Changing a minibinder against a bacterial dehydratase

The target was a bacterial dehydratase: MSARISYDEVSVGQQIAEEVVTLRRVDLLRYCGACSDFTGTHWNERIAKSVGLPNVISHGTLNIAVATRIVSDWLGDPAAVLGYDVTRFSHPVVVPDDDEGGHMIVRAVVEDKADDRRAVIRLTAKTPDGKQVMGGARVSVQLA

The starting minibinder was: MRLRETREEAFAFARRLFRGPGASEREARSALAAFLYFIGLEPEEIARAIDNGRLDVEVERLPDGSYRHRVDYRRAR

Predicted starting complex, target first:
């Protein structure tokens, strides 16, 4: 299946999505199993607090994976994702063990268009109180 | 051109896709898990695909030197 999004219909500066992502404690536990990263800060509140965190936090790679899924869904073709980058994992997404969970607001904006009908999508993720979750997060994509 | 994946090849592929903070073998699996996640797999499917399943990645080299990929997940026995 080829990419759904035509290069000619995309503009630099275009916001392709803005979504509130909710993560609950069980989501983090499920992801521990998927990635085999059982570092205690991702599942054990006592351990998280012992290292100065307010509560359990999401994996950095889960944050970028969830954010990149927004781009993959927009493309309609997962093969159109050519790569994804993050310079640093910054403020954590804190996920209390309750029905509300933790949140990040993800925005995806076309940062650049390139030869060969490619684009770079800039991902911005912030906590509800405005703290940056990831620095330098980008997805490279092939457009139709 | 097609590329079949063993576990080692799947990890190498995932690391090619992801550029970010890294240090360990755990990071290779995390990169693969993140990839499988954003193409739509649920965490339990990811765990099975990596540990028990056959993961085929079809890679087509495009004329500009880049790659298009498709992942075909098969159920573990």

All the structures and binding outcomes described here were computed, and none was measured.

1. G20→L + F38→Q + S66→T improved predicted binding over the starting design. On the binder's second helix, F38 had rested against target T68, R69, V81 and Y84. Q38 stayed against T68 and V81 and formed hydrogen bonds to target S72 and Y84, so an amide may suit this hydroxyl-rich patch better than a phenyl ring. L20, in a loop, found no lasting contact, and T66, on the third strand, lost the serine's hydrogen bond to target R118. Any of the changes could have contributed, and all three were carried into the template, the best design so far on which each new variant was built.

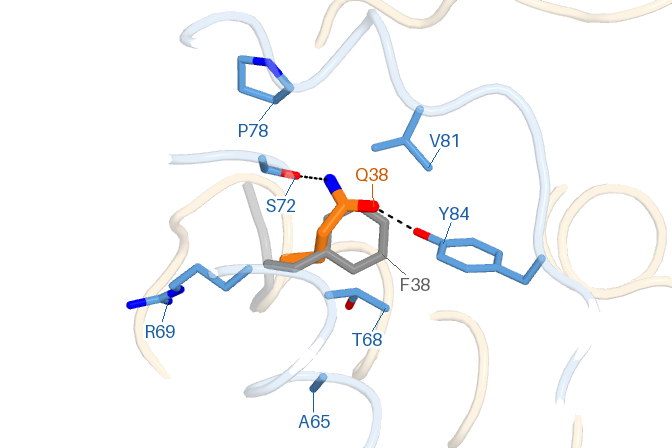
F38→Q, with the old side chain in gray, the new one in orange, and target residues including T68, S72, V81 and Y84 in blue. Only one of the repeated predictions is pictured each time, with dashes for its possible hydrogen bonds; the discussion ignores those that don't recur across predictions.

2. L17→Y + E44→D + L62→I ranked lower than the template and was dropped. L17, on the first helix, had leaned on target Y84 and shared a backbone hydrogen bond with it, whereas the bulkier tyrosine only grazed it. On the third helix, D44 lost the glutamate's salt bridge to target R30, plausibly because aspartate is one carbon shorter. I62 gave up the leucine's contact with target L82. Binder R19 gained backbone bonds to target Y84 and V86, apparently too little to compensate.

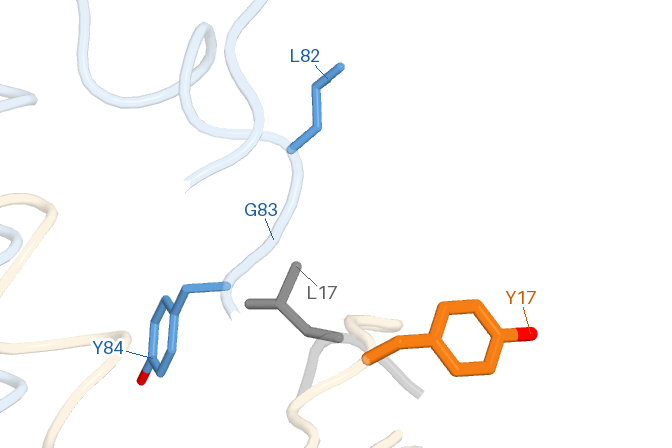
L17→Y beside target L82, G83 and Y84.

3. With F18→H + I46→L, predicted binding was sharply reduced. In the template, F18 on the first helix lay against target Y84, and I46 on the third helix against target A34. The variant could not be placed reliably, so its contacts were unknown. Histidine may have been too polar to replace the phenyl ring, or leucine's different branching may have fitted poorly.

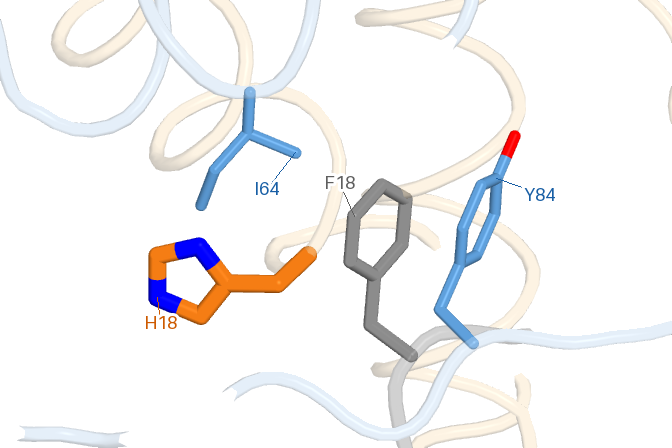
F18→H near target I64 and Y84, with the variant overlaid on the template's pose.

4. P43→A + I46→L + L62→F made a far poorer predicted binder, with no dependable position on the target. The original residues had touched target R30, A34 and L82, respectively. Losing proline may have loosened the start of the third helix. I46→L had also been in the previous variant, which made it a suspect, though it had company both times.

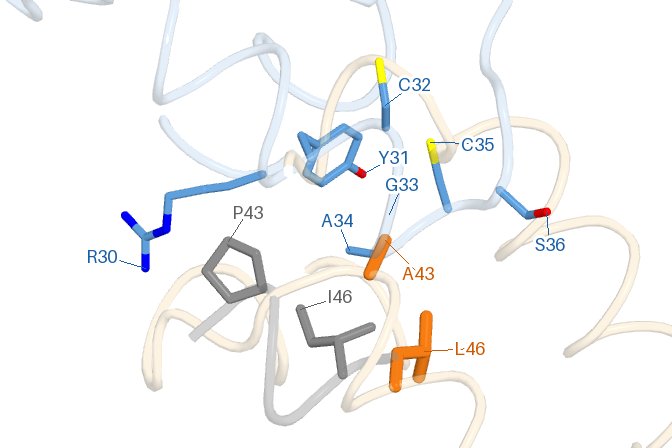
P43→A and I46→L overlaid on the template's pose, alongside target R30 through S36.

5. Y37→P + R68→G ranked far worse. Binder Y37 had covered target A65, V66 and R69 and made a backbone hydrogen bond to R69, while binder R68 only brushed target A79. No convincing complex emerged. Proline was the likelier cause, since it removes a broad ring and lacks the backbone NH that a helix needs for its own hydrogen bonds.

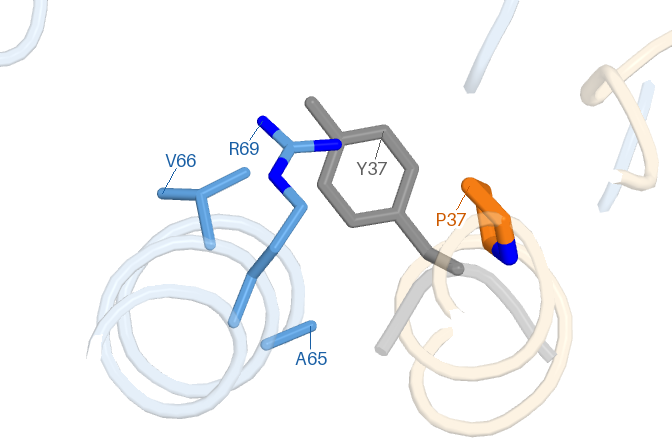
Y37→P with target A65, V66 and R69.

6. S30→F + A33→L + T66→D was expected to hurt binding badly. On the second helix, S30 had sat against target T61, and A33 against target Y31 and C35, while T66 was at the fringe of the interface. The variant had no trustworthy pose to inspect, but two large side chains may have lacked room where the helix ran close to the target.

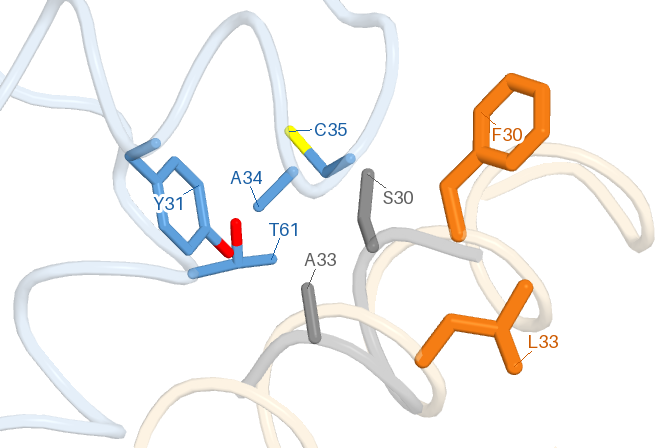
S30→F and A33→L among target Y31, A34, C35 and T61.

7. E5→L + A33→S left predicted binding essentially unchanged. Position 5, on the binder's first strand, had no stable target contact before or after. S33 kept the alanine's contacts with target Y31 and C35 and added a hydrogen bond to the backbone of target A34, while binder R26 gained a salt bridge to target D37. Serine seemed small enough to fit, but the extra polar contacts brought no net gain, and the template stayed as it was.

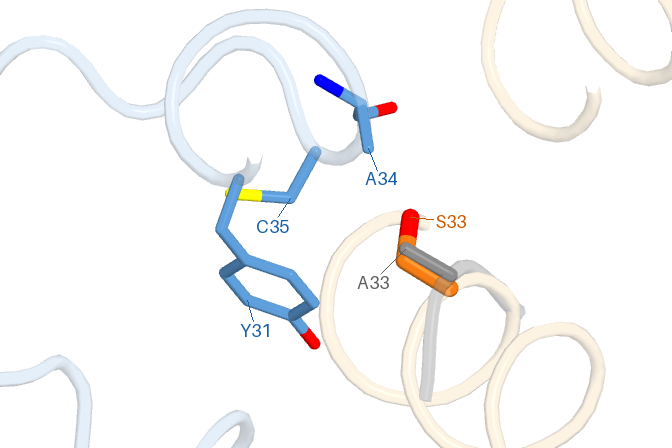
A33→S next to target Y31, A34 and C35.

8. A47→V + R68→Y reduced predicted binding. Like the alanine before it, V47 on the third helix only skimmed target G33 and A34, and Y68 lost the arginine's faint touch on target A79. The binder shifted, however: its R16 gained hydrogen bonds to the backbone of target A79 and V81, while its L17 lost both the packing and the backbone bond with target Y84. That loss may have mattered, though the contacts at the changed positions did not explain the shift.

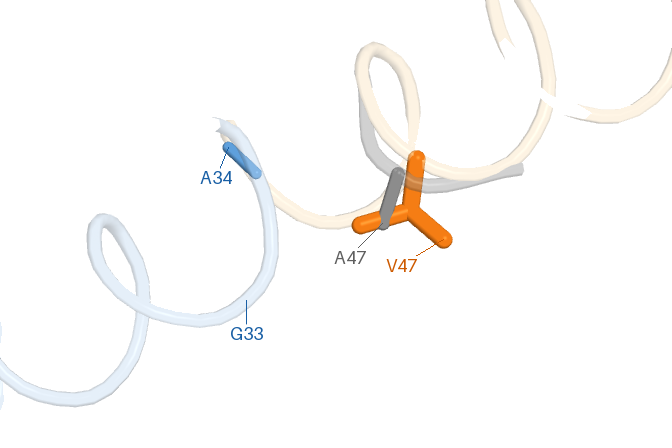
A47→V beside target G33 and A34.

9. S30→L + I46→M ranked much lower, and its placement on the target was uncertain. The serine had touched target T61 and the isoleucine target A34. Once again a larger residue at binder position 30 accompanied a steep drop, as did replacing I46. Crowding at the first site and a shape mismatch at the second were both plausible, and this pairing could not separate them.

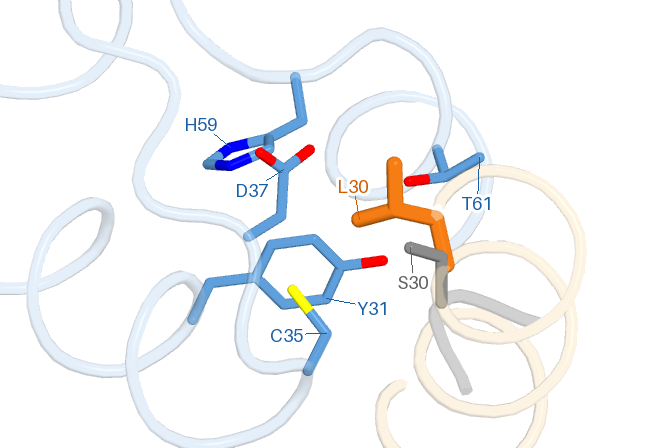
S30→L with target Y31, C35, D37, H59 and T61.

10. E5→L + H69→K gave a better predicted binder and became the new template. Neither new side chain held a lasting target contact, and H69, on the third strand, had only grazed target A79 and V81. Elsewhere, binder M1 settled against target A79 and binder Y37 reached target Y31 and L62, while binder S30, A33 and A34 gave up some packing. E5→L had appeared in the neutral variant 7, which hinted at K69 without isolating it. Any benefit was probably indirect, and the contacts gave no clear explanation.

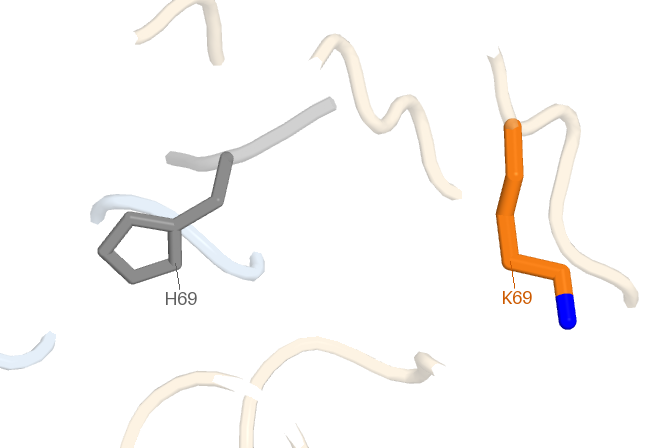
H69→K, with the earlier binder overlaid on the variant's pose and no target residue near enough to draw.

11. For L17→H + F35→Y + I39→V, predicted binding was reduced relative to the new template. H17 kept the backbone hydrogen bond to target Y84 but lost the leucine's packing against target L82 and Y84. On the second helix, Y35 only brushed Y84, where phenylalanine had made firm contact, while V39 still met target P78. Binder Q38 also lost its hydrogen bond to Y84. The more polar side chains at 17 and 35 may have weakened the nonpolar cluster around that tyrosine.

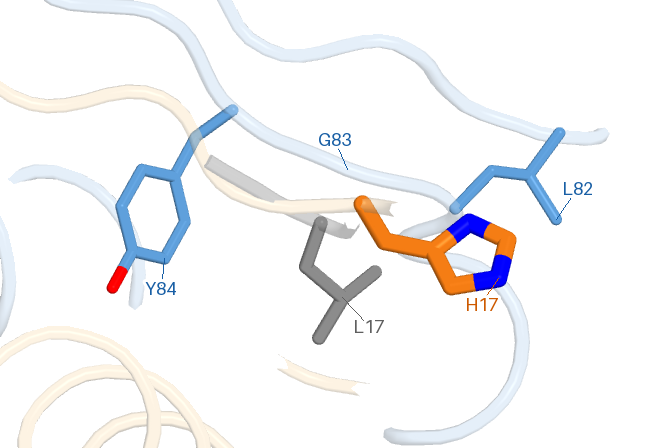
L17→H alongside target L82, G83 and Y84.

12. R29→F + Q38→W + I50→A was a much poorer predicted binder. F29, on the second helix, touched target C35 and S36 as arginine had, and A50 lost a marginal contact with target A34. W38 lay against target T68, R69, V81 and Y84, with a backbone bond to S72, much like the original F38. The glutamine's hydrogen bonds to S72 and Y84 were gone. This fitted a preference for an amide over a ring at 38, although losing the charge of R29 or the bulk of I50 could also have hurt.

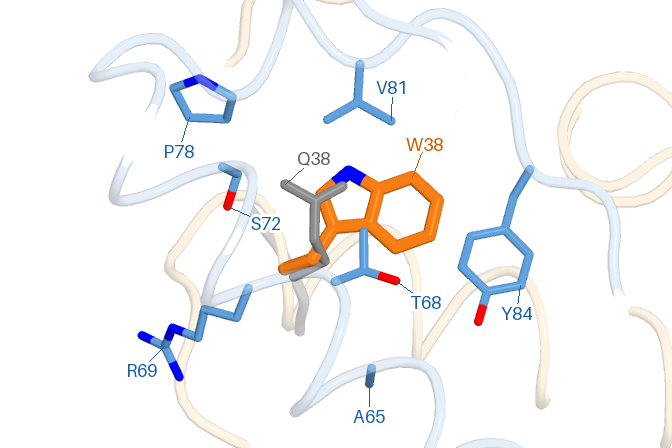
Q38→W among target residues including T68, R69, S72, V81 and Y84.

13. E42→D + I46→L + R61→Q greatly reduced predicted binding and yielded no reliable complex. In the template, the loop residue E42 formed a salt bridge with target R30. R61, on the second strand, formed another with target D73, bonded to its backbone and lay along target G76 and P78. A shorter acid and a neutral glutamine put both charge pairs at risk, but the recurring I46→L could equally have been responsible.

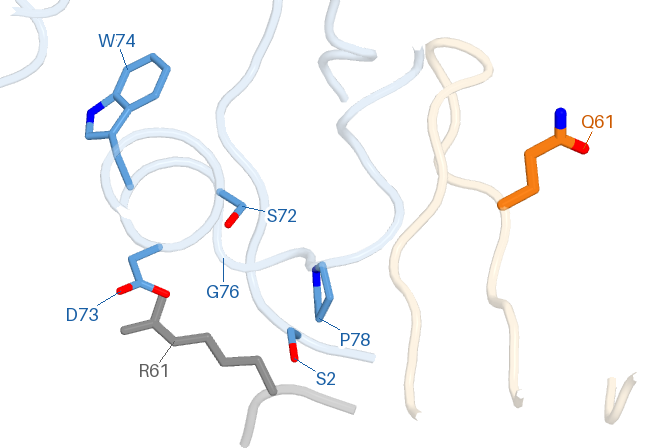
R61→Q overlaid on the template's pose, near target residues including D73, G76 and P78.

14. A34→Y + Y67→F ranked far below the template. Binder A34, on the second helix, had touched target T61 and made a backbone hydrogen bond to target Y31. Tyrosine instead reached target I64, A65, T68 and Y84 and bonded to T68, while binder L17 lost its hold on target L82 and Y84. The large ring may have won its contacts by displacing more useful ones. Meanwhile F67, on the third strand, lacked the hydroxyl and lost the hydrogen bond to target D73.

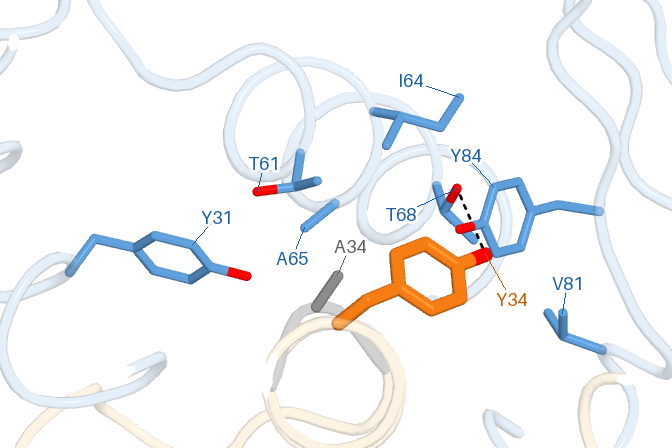
A34→Y with target residues including Y31, T61, I64, T68 and Y84.

15. F18→M + I50→Q was expected to hurt binding severely. The local contacts did little to explain this, since M18 still lay against target Y84, and Q50 on the third helix turned a glancing touch on target A34 into a hydrogen bond to its backbone. Binder L17, however, lost its contact with target L82 and its backbone bond to Y84. Perhaps the original hydrophobic residues helped hold the binder's helices in position.

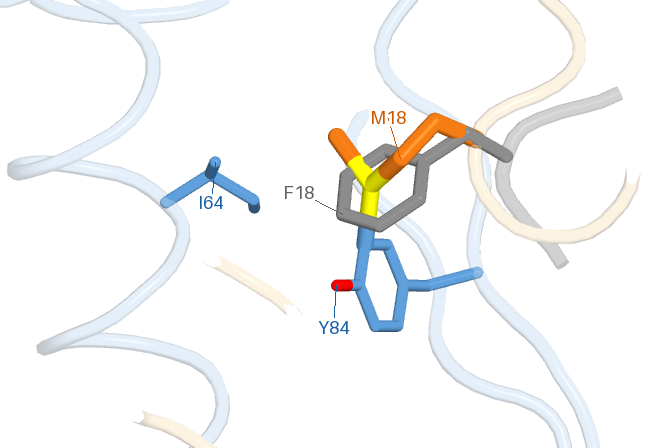
F18→M beside target I64 and Y84.

16. With R29→K + F35→L + A47→E, the design ranked far worse. K29 preserved the contacts with target C35 and S36 and added a hydrogen bond to S36, and E47 pressed more closely on target G33 than alanine had. The smaller L35 no longer reached target Y84. The whole binder also moved, gaining a salt bridge from its E42 to target R69 but losing the bond from its R61 to the backbone of target D73. Removing the ring at 35 or adding bulk at 47 may have prompted the move.

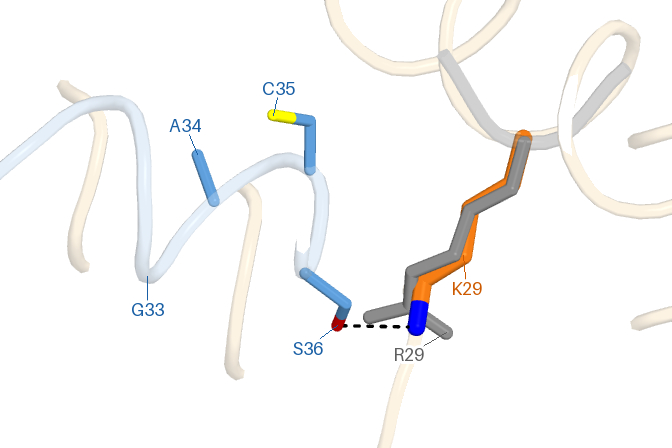
R29→K near target G33, A34, C35 and S36.

17. L17→K + L41→Y produced a far poorer predicted binder that could not be positioned with confidence. Lysine put a charge where leucine had nestled against target L82 and Y84, and tyrosine enlarged a loop residue that had only brushed target R69. Tyrosine, histidine and lysine at binder position 17 had all appeared in lower-ranking variants, suggesting a need for an aliphatic side chain, though none was tested alone.

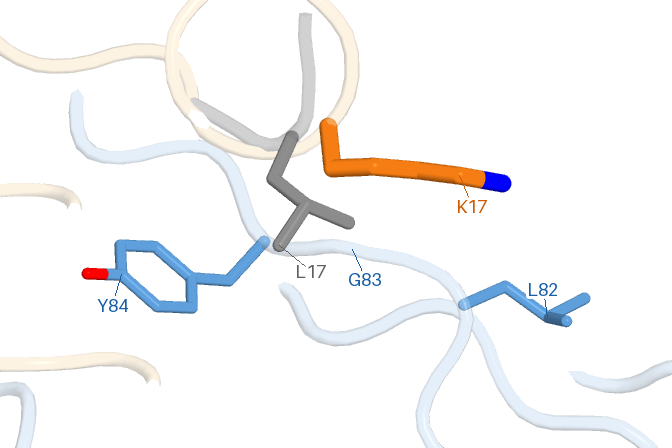
L17→K with target L82, G83 and Y84.

18. A34→I + P43→T + R61→N ranked lower. I34 touched target T61, I64 and A65 but lacked the alanine's backbone bond to target Y31, and binder Y37 lost contact with target Y31 and L62. T43 stayed against target R30 and also reached Y31. The short, neutral N61 met only target D77, giving up the arginine's salt bridge and backbone bond with D73. Either that loss or crowding at position 34 could have accounted for the drop.

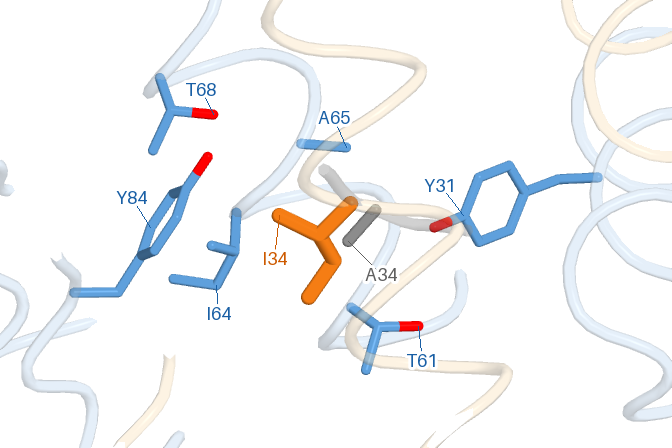
A34→I among target residues including Y31, T61, I64 and A65.

The best design overall was variant 10, which carried G20→L + F38→Q + S66→T along with E5→L + H69→K. It ranked far higher than the starting design, and its interface was predicted with confidence.

Its sequence was: MRLRLTREEAFAFARRLFRLPGASEREARSALAAFLYQIGLEPEEIARAIDNGRLDVEVERLPDGTYRKRVDYRRAR

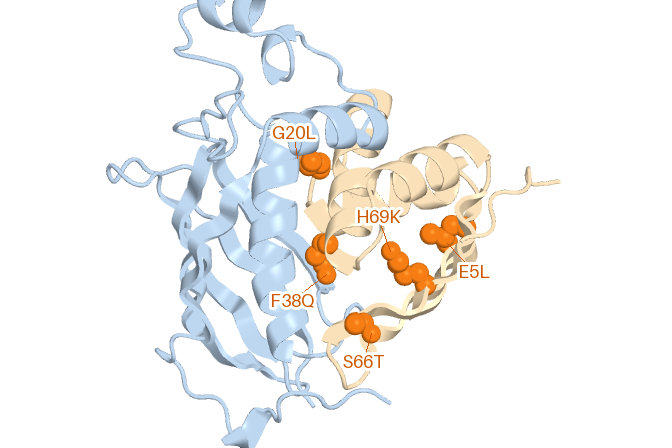
The whole final complex, with the target in pale blue, the binder in pale orange and the side chains that differ from the start as orange spheres.

Against this target, the predictions favored a closely fitting second helix with small residues at binder positions 30, 33 and 34, near target Y31, C35 and T61. Further along that helix, they favored the broad ring of Y37 across target Y31, L62, A65, V66 and R69, and the amide of Q38 bonded to target S72 and Y84. Around target Y84, the preferred binder residues were nonpolar: L17, with its backbone hydrogen bond intact, and the aromatic F18 and F35.

Beyond that core, the best predicted binder paired its acidic E42 and E44 with target R30, and its basic R61 and hydroxyl-bearing Y67 with target D73. It also kept I46 against target A34, and every variant that replaced this isoleucine lacked a reliable pose. Because changes always came in groups, these preferences remained inferences. The predictions argued against bulk on the close face of the second helix, proline within it, a ring at 38, polar replacements for the nonpolar residues around target Y84, and shortened or neutralized salt-bridge partners.